Engineer: The target is an IDEAL domain-containing protein from Cohnella, and the binder is a nanobody, numbered sequentially rather than by an antibody scheme.

Target: MNRYEKRIDGLRAVEVLCYSVCLHLLIEEQRANLAAKAALIDLYADERFWELEGRDRECRVRQLAVSRSIQAMQNR

Starting nanobody: DVQLVESGGGLVQAGGSLRLSCAASGFTGPALIMYWGRQAPGKGREWVSGIVPRTGFIYYADSVKGRFTISRDNAKNTLYLQMNNLKPEDTALYYCARWDASRGGRLYWGQGTQVTVSS

The predicted pose of the binder on its target:
Amino acid sequence: MNRYEKRIDGLRAVEVLCYSVCLHLLIEEQRANLAAKAALIDLYADERFWELEGRDRECRVRQLAVSRSIQAMQNR
Amino acid sequence: DVQLVESGGGLVQAGGSLRLSCAASGFTGPALIMYWGRQAPGKGREWVSGIVPRTGFIYYADSVKGRFTISRDNAKNTLYLQMNNLKPEDTALYYCARWDASRGGRLYWGQGTQVTVSS
């Protein structure tokens, strides 16, 4: 499995957590889905995320999901 | 009527500290998140730090992590931002915001308090 495929699998492993944070904050499923997709793109580009494991990785996921959810709140 | 009122801004030398306060009144429903944002001249709004009341989880933007600390006093309905090691790029209008649970989520924010960091 090349680096790209390993990273995509890593993002799939955190998709539910990412979406759950966005949905809790934004309530509406479509806005939550859009924010979660943006957060996953951010996570892919975030070298810090790839260096973290366990709870620290989960914390980073929540942080970027919150960031995109706040941006969505501001655009409303 | 609901209200968010920020205070504690001012002029400070680089490396200095300020503590911002945000007094909330009139809210009857739960907040989904409370946060500090800022807006520098000629730039868009940037969130700085937030707290999710249900879980107590605290978030910081990368640019302020390790220098800023968010906290709150539930008895006083007040949100705080302790800002240490201030830099000229921290210069902005700082506002607190509250994303309220009622009506499927509604964003409230105050008028802000100016923070100016001179070099």

What is the site like?

Analyst: It is mostly helical. The target's Leu25, Ile70 and Met73 offer a hydrophobic surface to nanobody Ile33, while its His24, Arg62 and Gln74 are among the polar partners. All structures and binding outcomes here are computed predictions, with nothing measured in an assay.

Engineer: Does changing alanine 31 to proline in CDR1 improve binding?

Analyst: Yes, predicted binding improves, and this variant becomes the working design, the base for further replacements. Neither residue keeps a steady target contact, though the backbone of binder Gly104 gains a hydrogen bond to target Arg31. Proline may help indirectly by stiffening the loop.

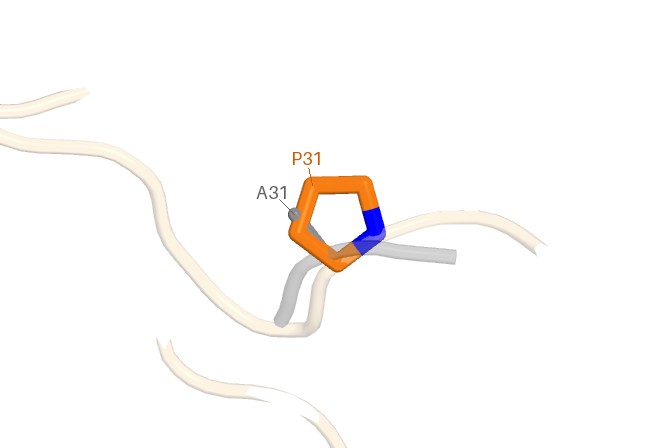
Alanine 31 to proline, old side chain gray and new orange, with no target residue (otherwise blue) near enough to draw. Throughout, dashed lines are the polar contacts of just the one model drawn; the text follows the consensus of the predictions, so the two can differ.

Engineer: What is your best estimate for phenylalanine 57 to tryptophan with glycine 105 to aspartate?

Analyst: Binding weakens greatly, by this estimate, and no reliable pose emerges. In the working design, CDR2's Phe57 rests against target Arg62, and the backbone of CDR3's Gly105 hydrogen-bonds to target Arg76. Either added bulk or lost flexibility could be responsible.

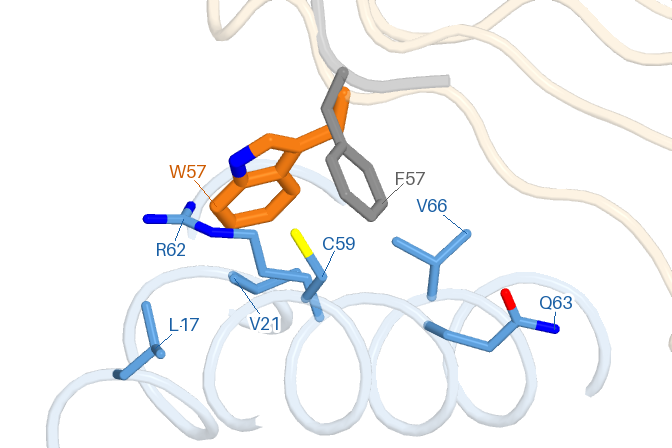
Phenylalanine 57 to tryptophan, overlaid on the earlier pose near target Arg62, Gln63 and Val66.

Engineer: Valine 52 to leucine in CDR2 would impair recognition. True?

Analyst: True, predicted recognition is severely impaired. Val52 only grazes target His24 and Leu25, yet with leucine the nanobody cannot be placed confidently. Such light contacts explain little, though there may be no room for a longer side chain.

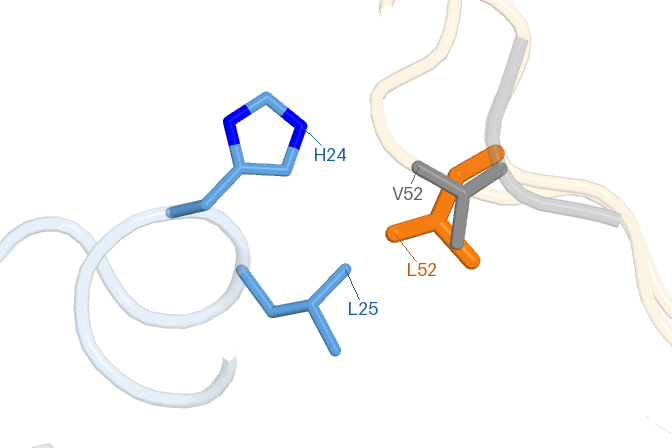
Valine 52 to leucine, beside target His24 and Leu25.

Engineer: Is the arginine 54 to threonine variant likely to gain or lose affinity?

Analyst: It is predicted to lose a great deal. In CDR2, Arg54 lies against target His24 and hydrogen-bonds to it. Threonine is probably too short to do the same, and the variant has no dependable pose.

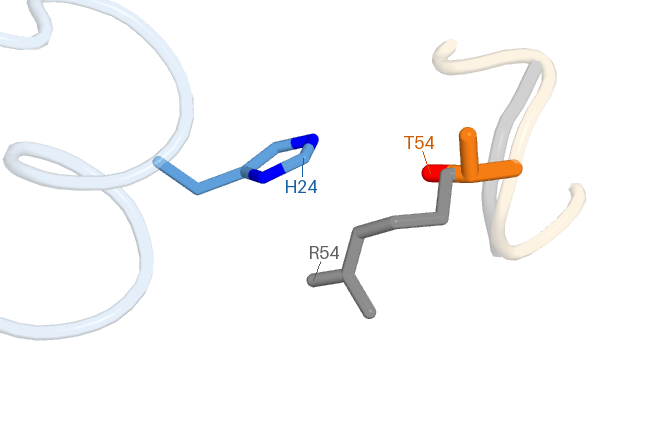
Arginine 54 to threonine, overlaid on the earlier pose beside target His24.

Engineer: Does tryptophan 99 to tyrosine in CDR3 improve binding?

Analyst: Yes, by a large predicted margin, making this the working design. Trp99 packs against target Met73 and Arg76 and hydrogen-bonds to the Leu25 backbone. Tyrosine keeps the Met73 contact and bonds to target Arg31 instead, so its smaller, hydroxyl-tipped ring seems to suit this partly polar spot. Elsewhere, binder Lys65 gains a hydrogen bond to target Gln63, while binder Gly104 loses its bond to Arg31.

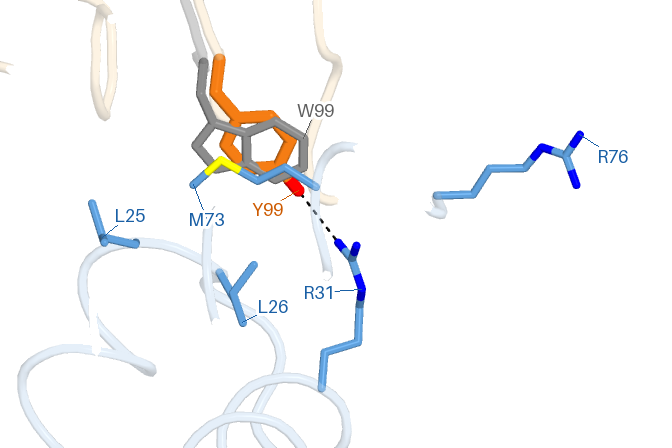
Tryptophan 99 to tyrosine, among target Leu25, Leu26, Arg31, Met73 and Arg76.

Engineer: Would you estimate that tyrosine 35 to serine strengthens, weakens or preserves binding?

Analyst: It weakens binding sharply, by this estimate. CDR1's Tyr35 leans on target Ile70 and hydrogen-bonds to target Gln74. Serine keeps a hydroxyl but lacks the ring's surface and reach, which may be why no convincing complex appears.

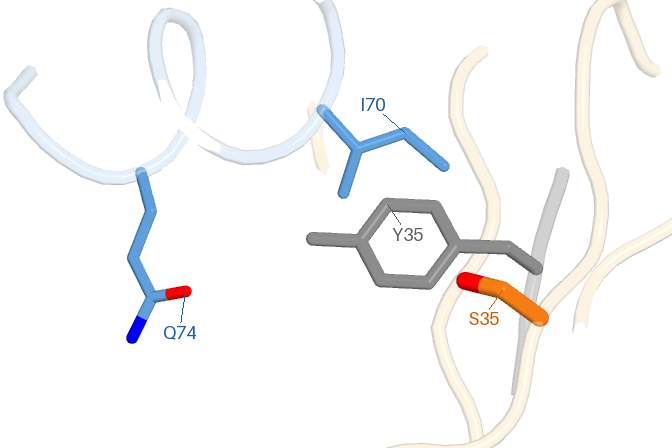
Tyrosine 35 to serine, beside target Ile70 and Gln74.

Engineer: Tyrosine 99 to aspartate would impair recognition. True?

Analyst: True, the predicted loss is large, and the pose becomes uncertain. Aspartate might seem a natural partner for target Arg31, but it is probably too short and polar to replace a ring that also covers target Met73.

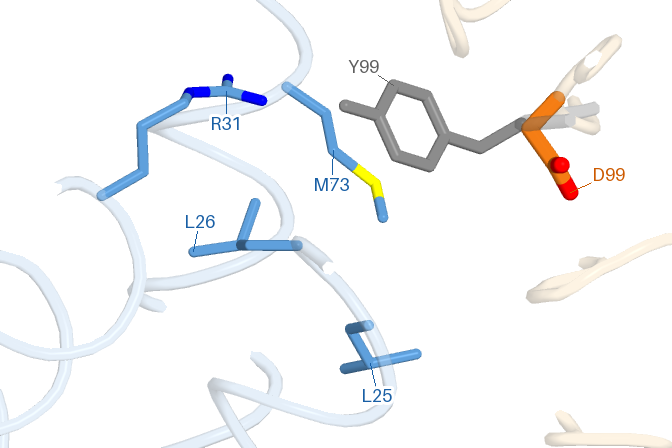
Tyrosine 99 to aspartate, among target Leu25, Leu26, Arg31 and Met73.

Engineer: Assess whether glycine 56 to asparagine in CDR2 gains or loses affinity.

Analyst: It is expected to lose heavily. Neither residue touches the target steadily, but binder Ile33 loses its packing against target Leu25, and binder Lys65 its bond to target Gln63. Glycine may permit a loop shape that positions other residues.

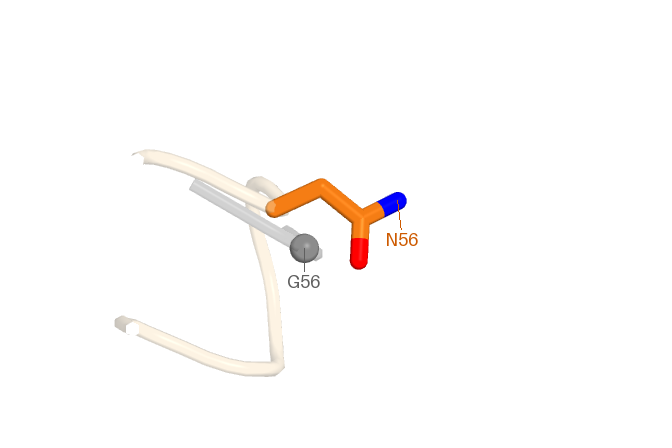
Glycine 56 to asparagine, with no target residue near enough to draw.

Engineer: Does tyrosine 99 to threonine improve binding?

Analyst: No, it makes predicted binding worse. Threonine still touches target Met73 but drops the bond to Arg31, presumably for lack of reach. Binder Leu32 picks up target Leu25, yet binder Asp62 and Lys65 lose their bonds to target Gln63, and binder Leu107 comes away from target Gln74.

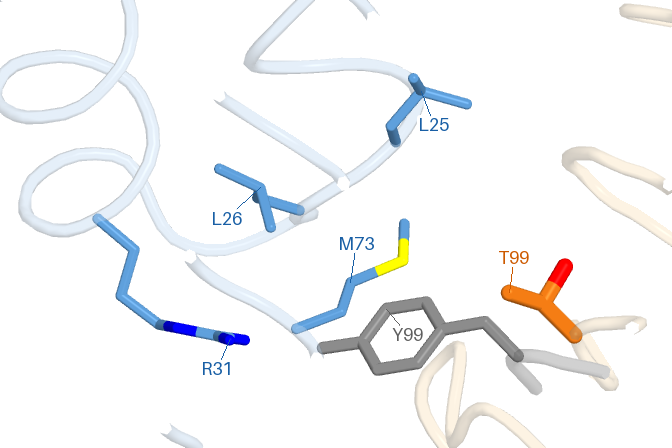
Tyrosine 99 to threonine, among target Leu25, Leu26, Arg31 and Met73.

Engineer: What is your best estimate for tyrosine 99 to lysine?

Analyst: Much weaker binding, by this estimate. Lysine keeps contact with target Met73 and bonds to the Leu25 backbone, but puts a positive charge near target Arg31, tyrosine's former partner, which suggests repulsion. Although binder Phe57 gains contact with target Gln63, binder Asp62 and Lys65 lose their bonds to it, and binder Tyr59 leaves target Arg62.

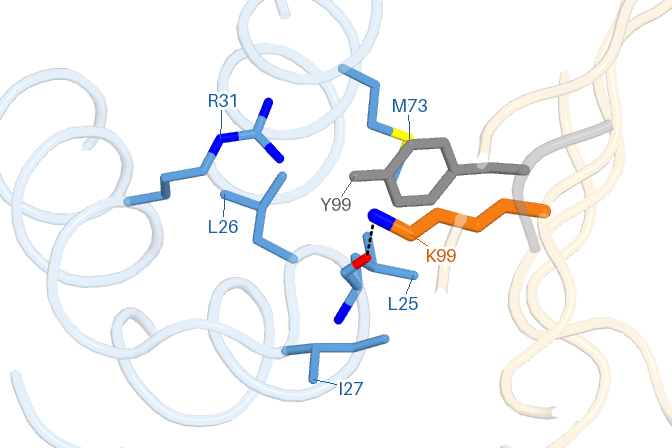
Tyrosine 99 to lysine, among target Leu25, Leu26, Ile27, Arg31 and Met73.

Engineer: Leucine 107 to glutamate in CDR3 would impair recognition. True?

Analyst: True, predicted recognition falls steeply, with no trustworthy pose. Leu107 sits against target Met73 and Gln74. Partly burying a carboxylate there would probably cost it water contacts without supplying an opposite charge.

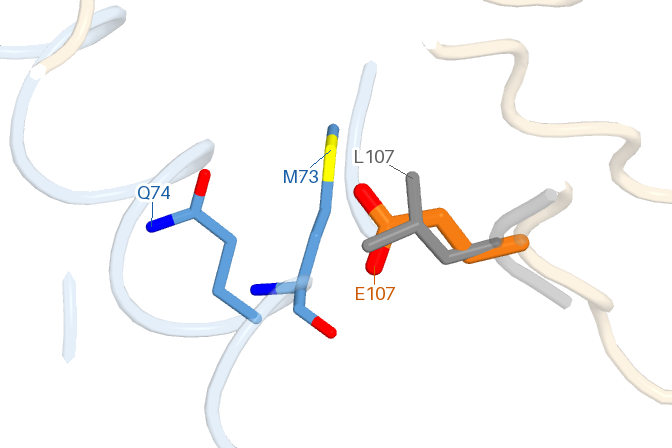
Leucine 107 to glutamate, overlaid on the earlier pose beside target Met73 and Gln74.

Engineer: Is isoleucine 33 to leucine, combined with arginine 54 to threonine, likely to gain or lose affinity?

Analyst: A large loss is predicted. The working design uses Ile33 against target Leu25, Ile70 and Met73, and Arg54 against target His24, whereas this variant has no settled placement. The threonine replacement does similar harm alone, so leucine's share is unclear.

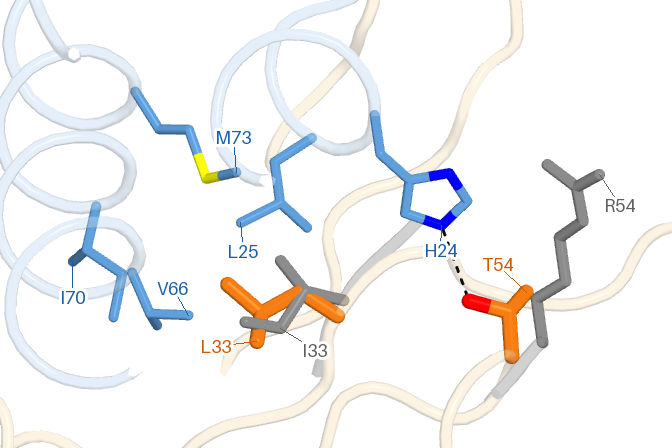
Isoleucine 33 to leucine and arginine 54 to threonine, with target His24, Leu25, Ile70 and Met73.

Engineer: Does tyrosine 35 to threonine improve binding?

Analyst: No, predicted binding is far worse, and no reliable complex forms in the model. As with serine, a hydroxyl on a short side chain seems unable to both cover target Ile70 and reach target Gln74.

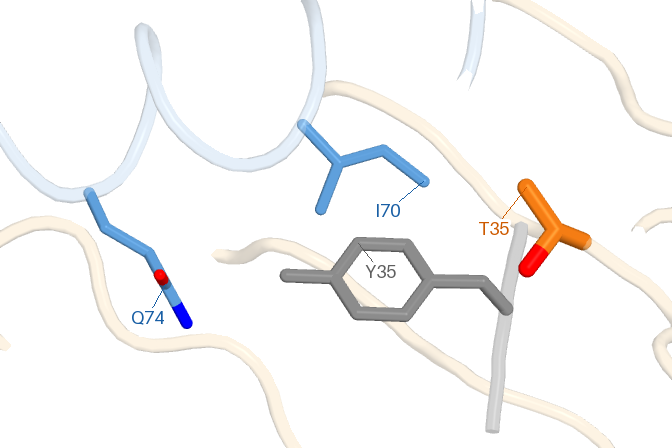
Tyrosine 35 to threonine, beside target Ile70 and Gln74.

Engineer: How would you estimate leucine 32 to isoleucine together with phenylalanine 57 to glutamate?

Analyst: Binding strengthens, by this estimate, and both replacements enter the working design. In CDR1, Ile32 keeps leucine's contact with target Ile27 and adds Leu25. Glu57 forms a salt bridge with target Arg62, where phenylalanine only packed. The backbone of binder Gly104 also gains a bond to target Arg76. Both fuller packing and charge pairing could help, but neither replacement is isolated.

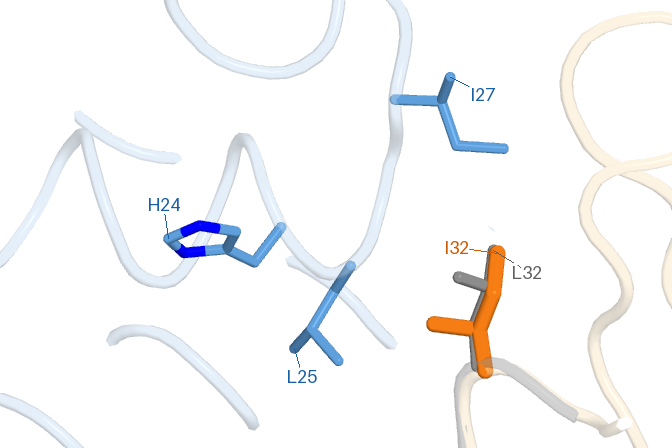
Leucine 32 to isoleucine, beside target His24, Leu25 and Ile27.

Engineer: Isoleucine 33 to leucine alone would impair recognition. True?

Analyst: True, recognition is predicted to suffer. Leucine retains target Ile70 and Met73 but loses Leu25. The two side chains are the same size, so where they branch probably matters.

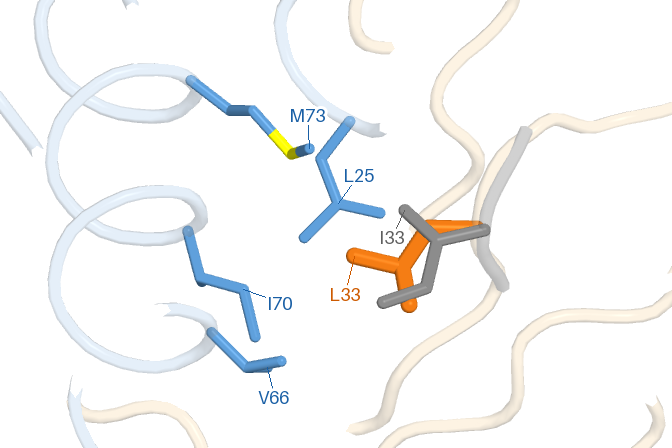
Isoleucine 33 to leucine, among target Leu25, Val66, Ile70 and Met73.

Engineer: Assess the variant combining glutamate 57 to tyrosine with tyrosine 99 to leucine.

Analyst: It is expected to lose much of its affinity, and its pose is unresolved. It removes the charge that pairs with target Arg62, along with the tyrosine that now packs against target Leu26 and Met73 and bonds to Arg31. Either loss could contribute.

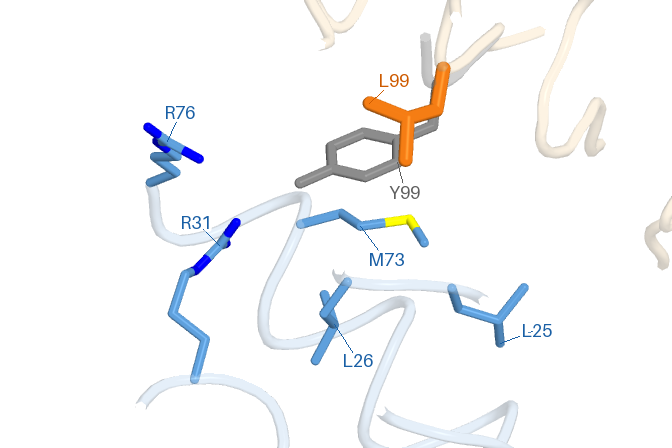
Tyrosine 99 to leucine, overlaid on the earlier pose near target Leu26, Arg31 and Met73.

Engineer: Does tyrosine 99 to glutamine with glycine 104 to tyrosine improve binding?

Analyst: No, predicted binding is much worse. Gln99 keeps target Met73 and bonds to the Leu25 backbone, but gives up Leu26 and Arg31. Tyr104 merely brushes target Ile27 and lacks glycine's backbone bond to target Arg76. Binder Ile32 adds contact with target His24, apparently too little to compensate. The two replacements' effects cannot be separated.

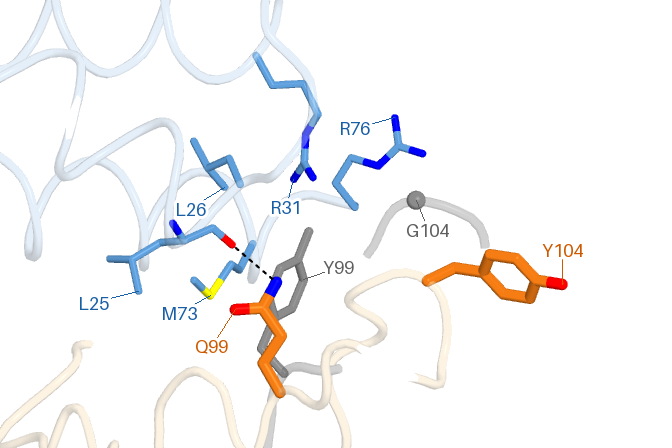
Tyrosine 99 to glutamine and glycine 104 to tyrosine, with target Leu25, Leu26, Arg31, Met73 and Arg76.

Engineer: Which design ranks highest overall?

Analyst: The one carrying Pro31, Ile32, Glu57 and Tyr99. Its predicted binding is far better than the starting nanobody's, and its interface is modelled with confidence.

Final nanobody: DVQLVESGGGLVQAGGSLRLSCAASGFTGPPIIMYWGRQAPGKGREWVSGIVPRTGEIYYADSVKGRFTISRDNAKNTLYLQMNNLKPEDTALYYCARYDASRGGRLYWGQGTQVTVSS

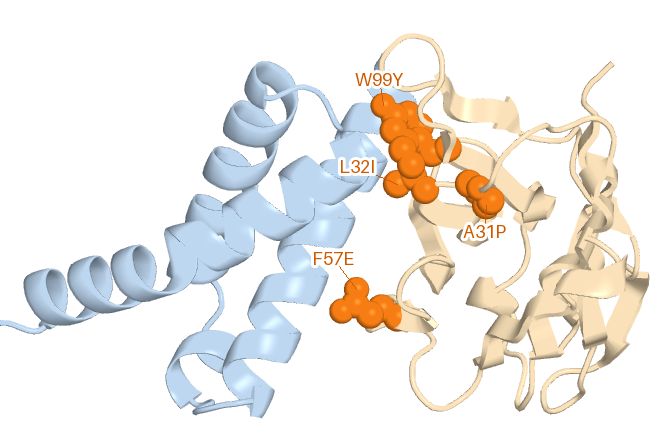
The final complex, target pale blue and binder pale orange, with side chains that differ from the start as orange spheres.

Engineer: What does this target want from a binder?

Analyst: The predictions favor closely fitted hydrophobic side chains: Ile33 against target Leu25, Ile70 and Met73, Ile32 against target Leu25 and Ile27, and Leu107 against target Met73. They favor tyrosines at binder positions 35 and 99, which combine packing with hydrogen bonds to target Gln74 and Arg31, respectively.

In the preferred design, acidic residues meet the target's arginines, with binder Glu57 facing Arg62 and binder Asp62 facing Arg48 and Arg60. Binder Trp47, Tyr59 and Tyr95 add contacts, though no variant probes them or Asp62. Positions with little or no final contact matter too, with the predictions favoring the binder's Pro31, Val52, Arg54 and Gly56.

They argue against short side chains at 35 or 99, either charge at 99, a carboxylate at 107, and even a shifted branch at 33.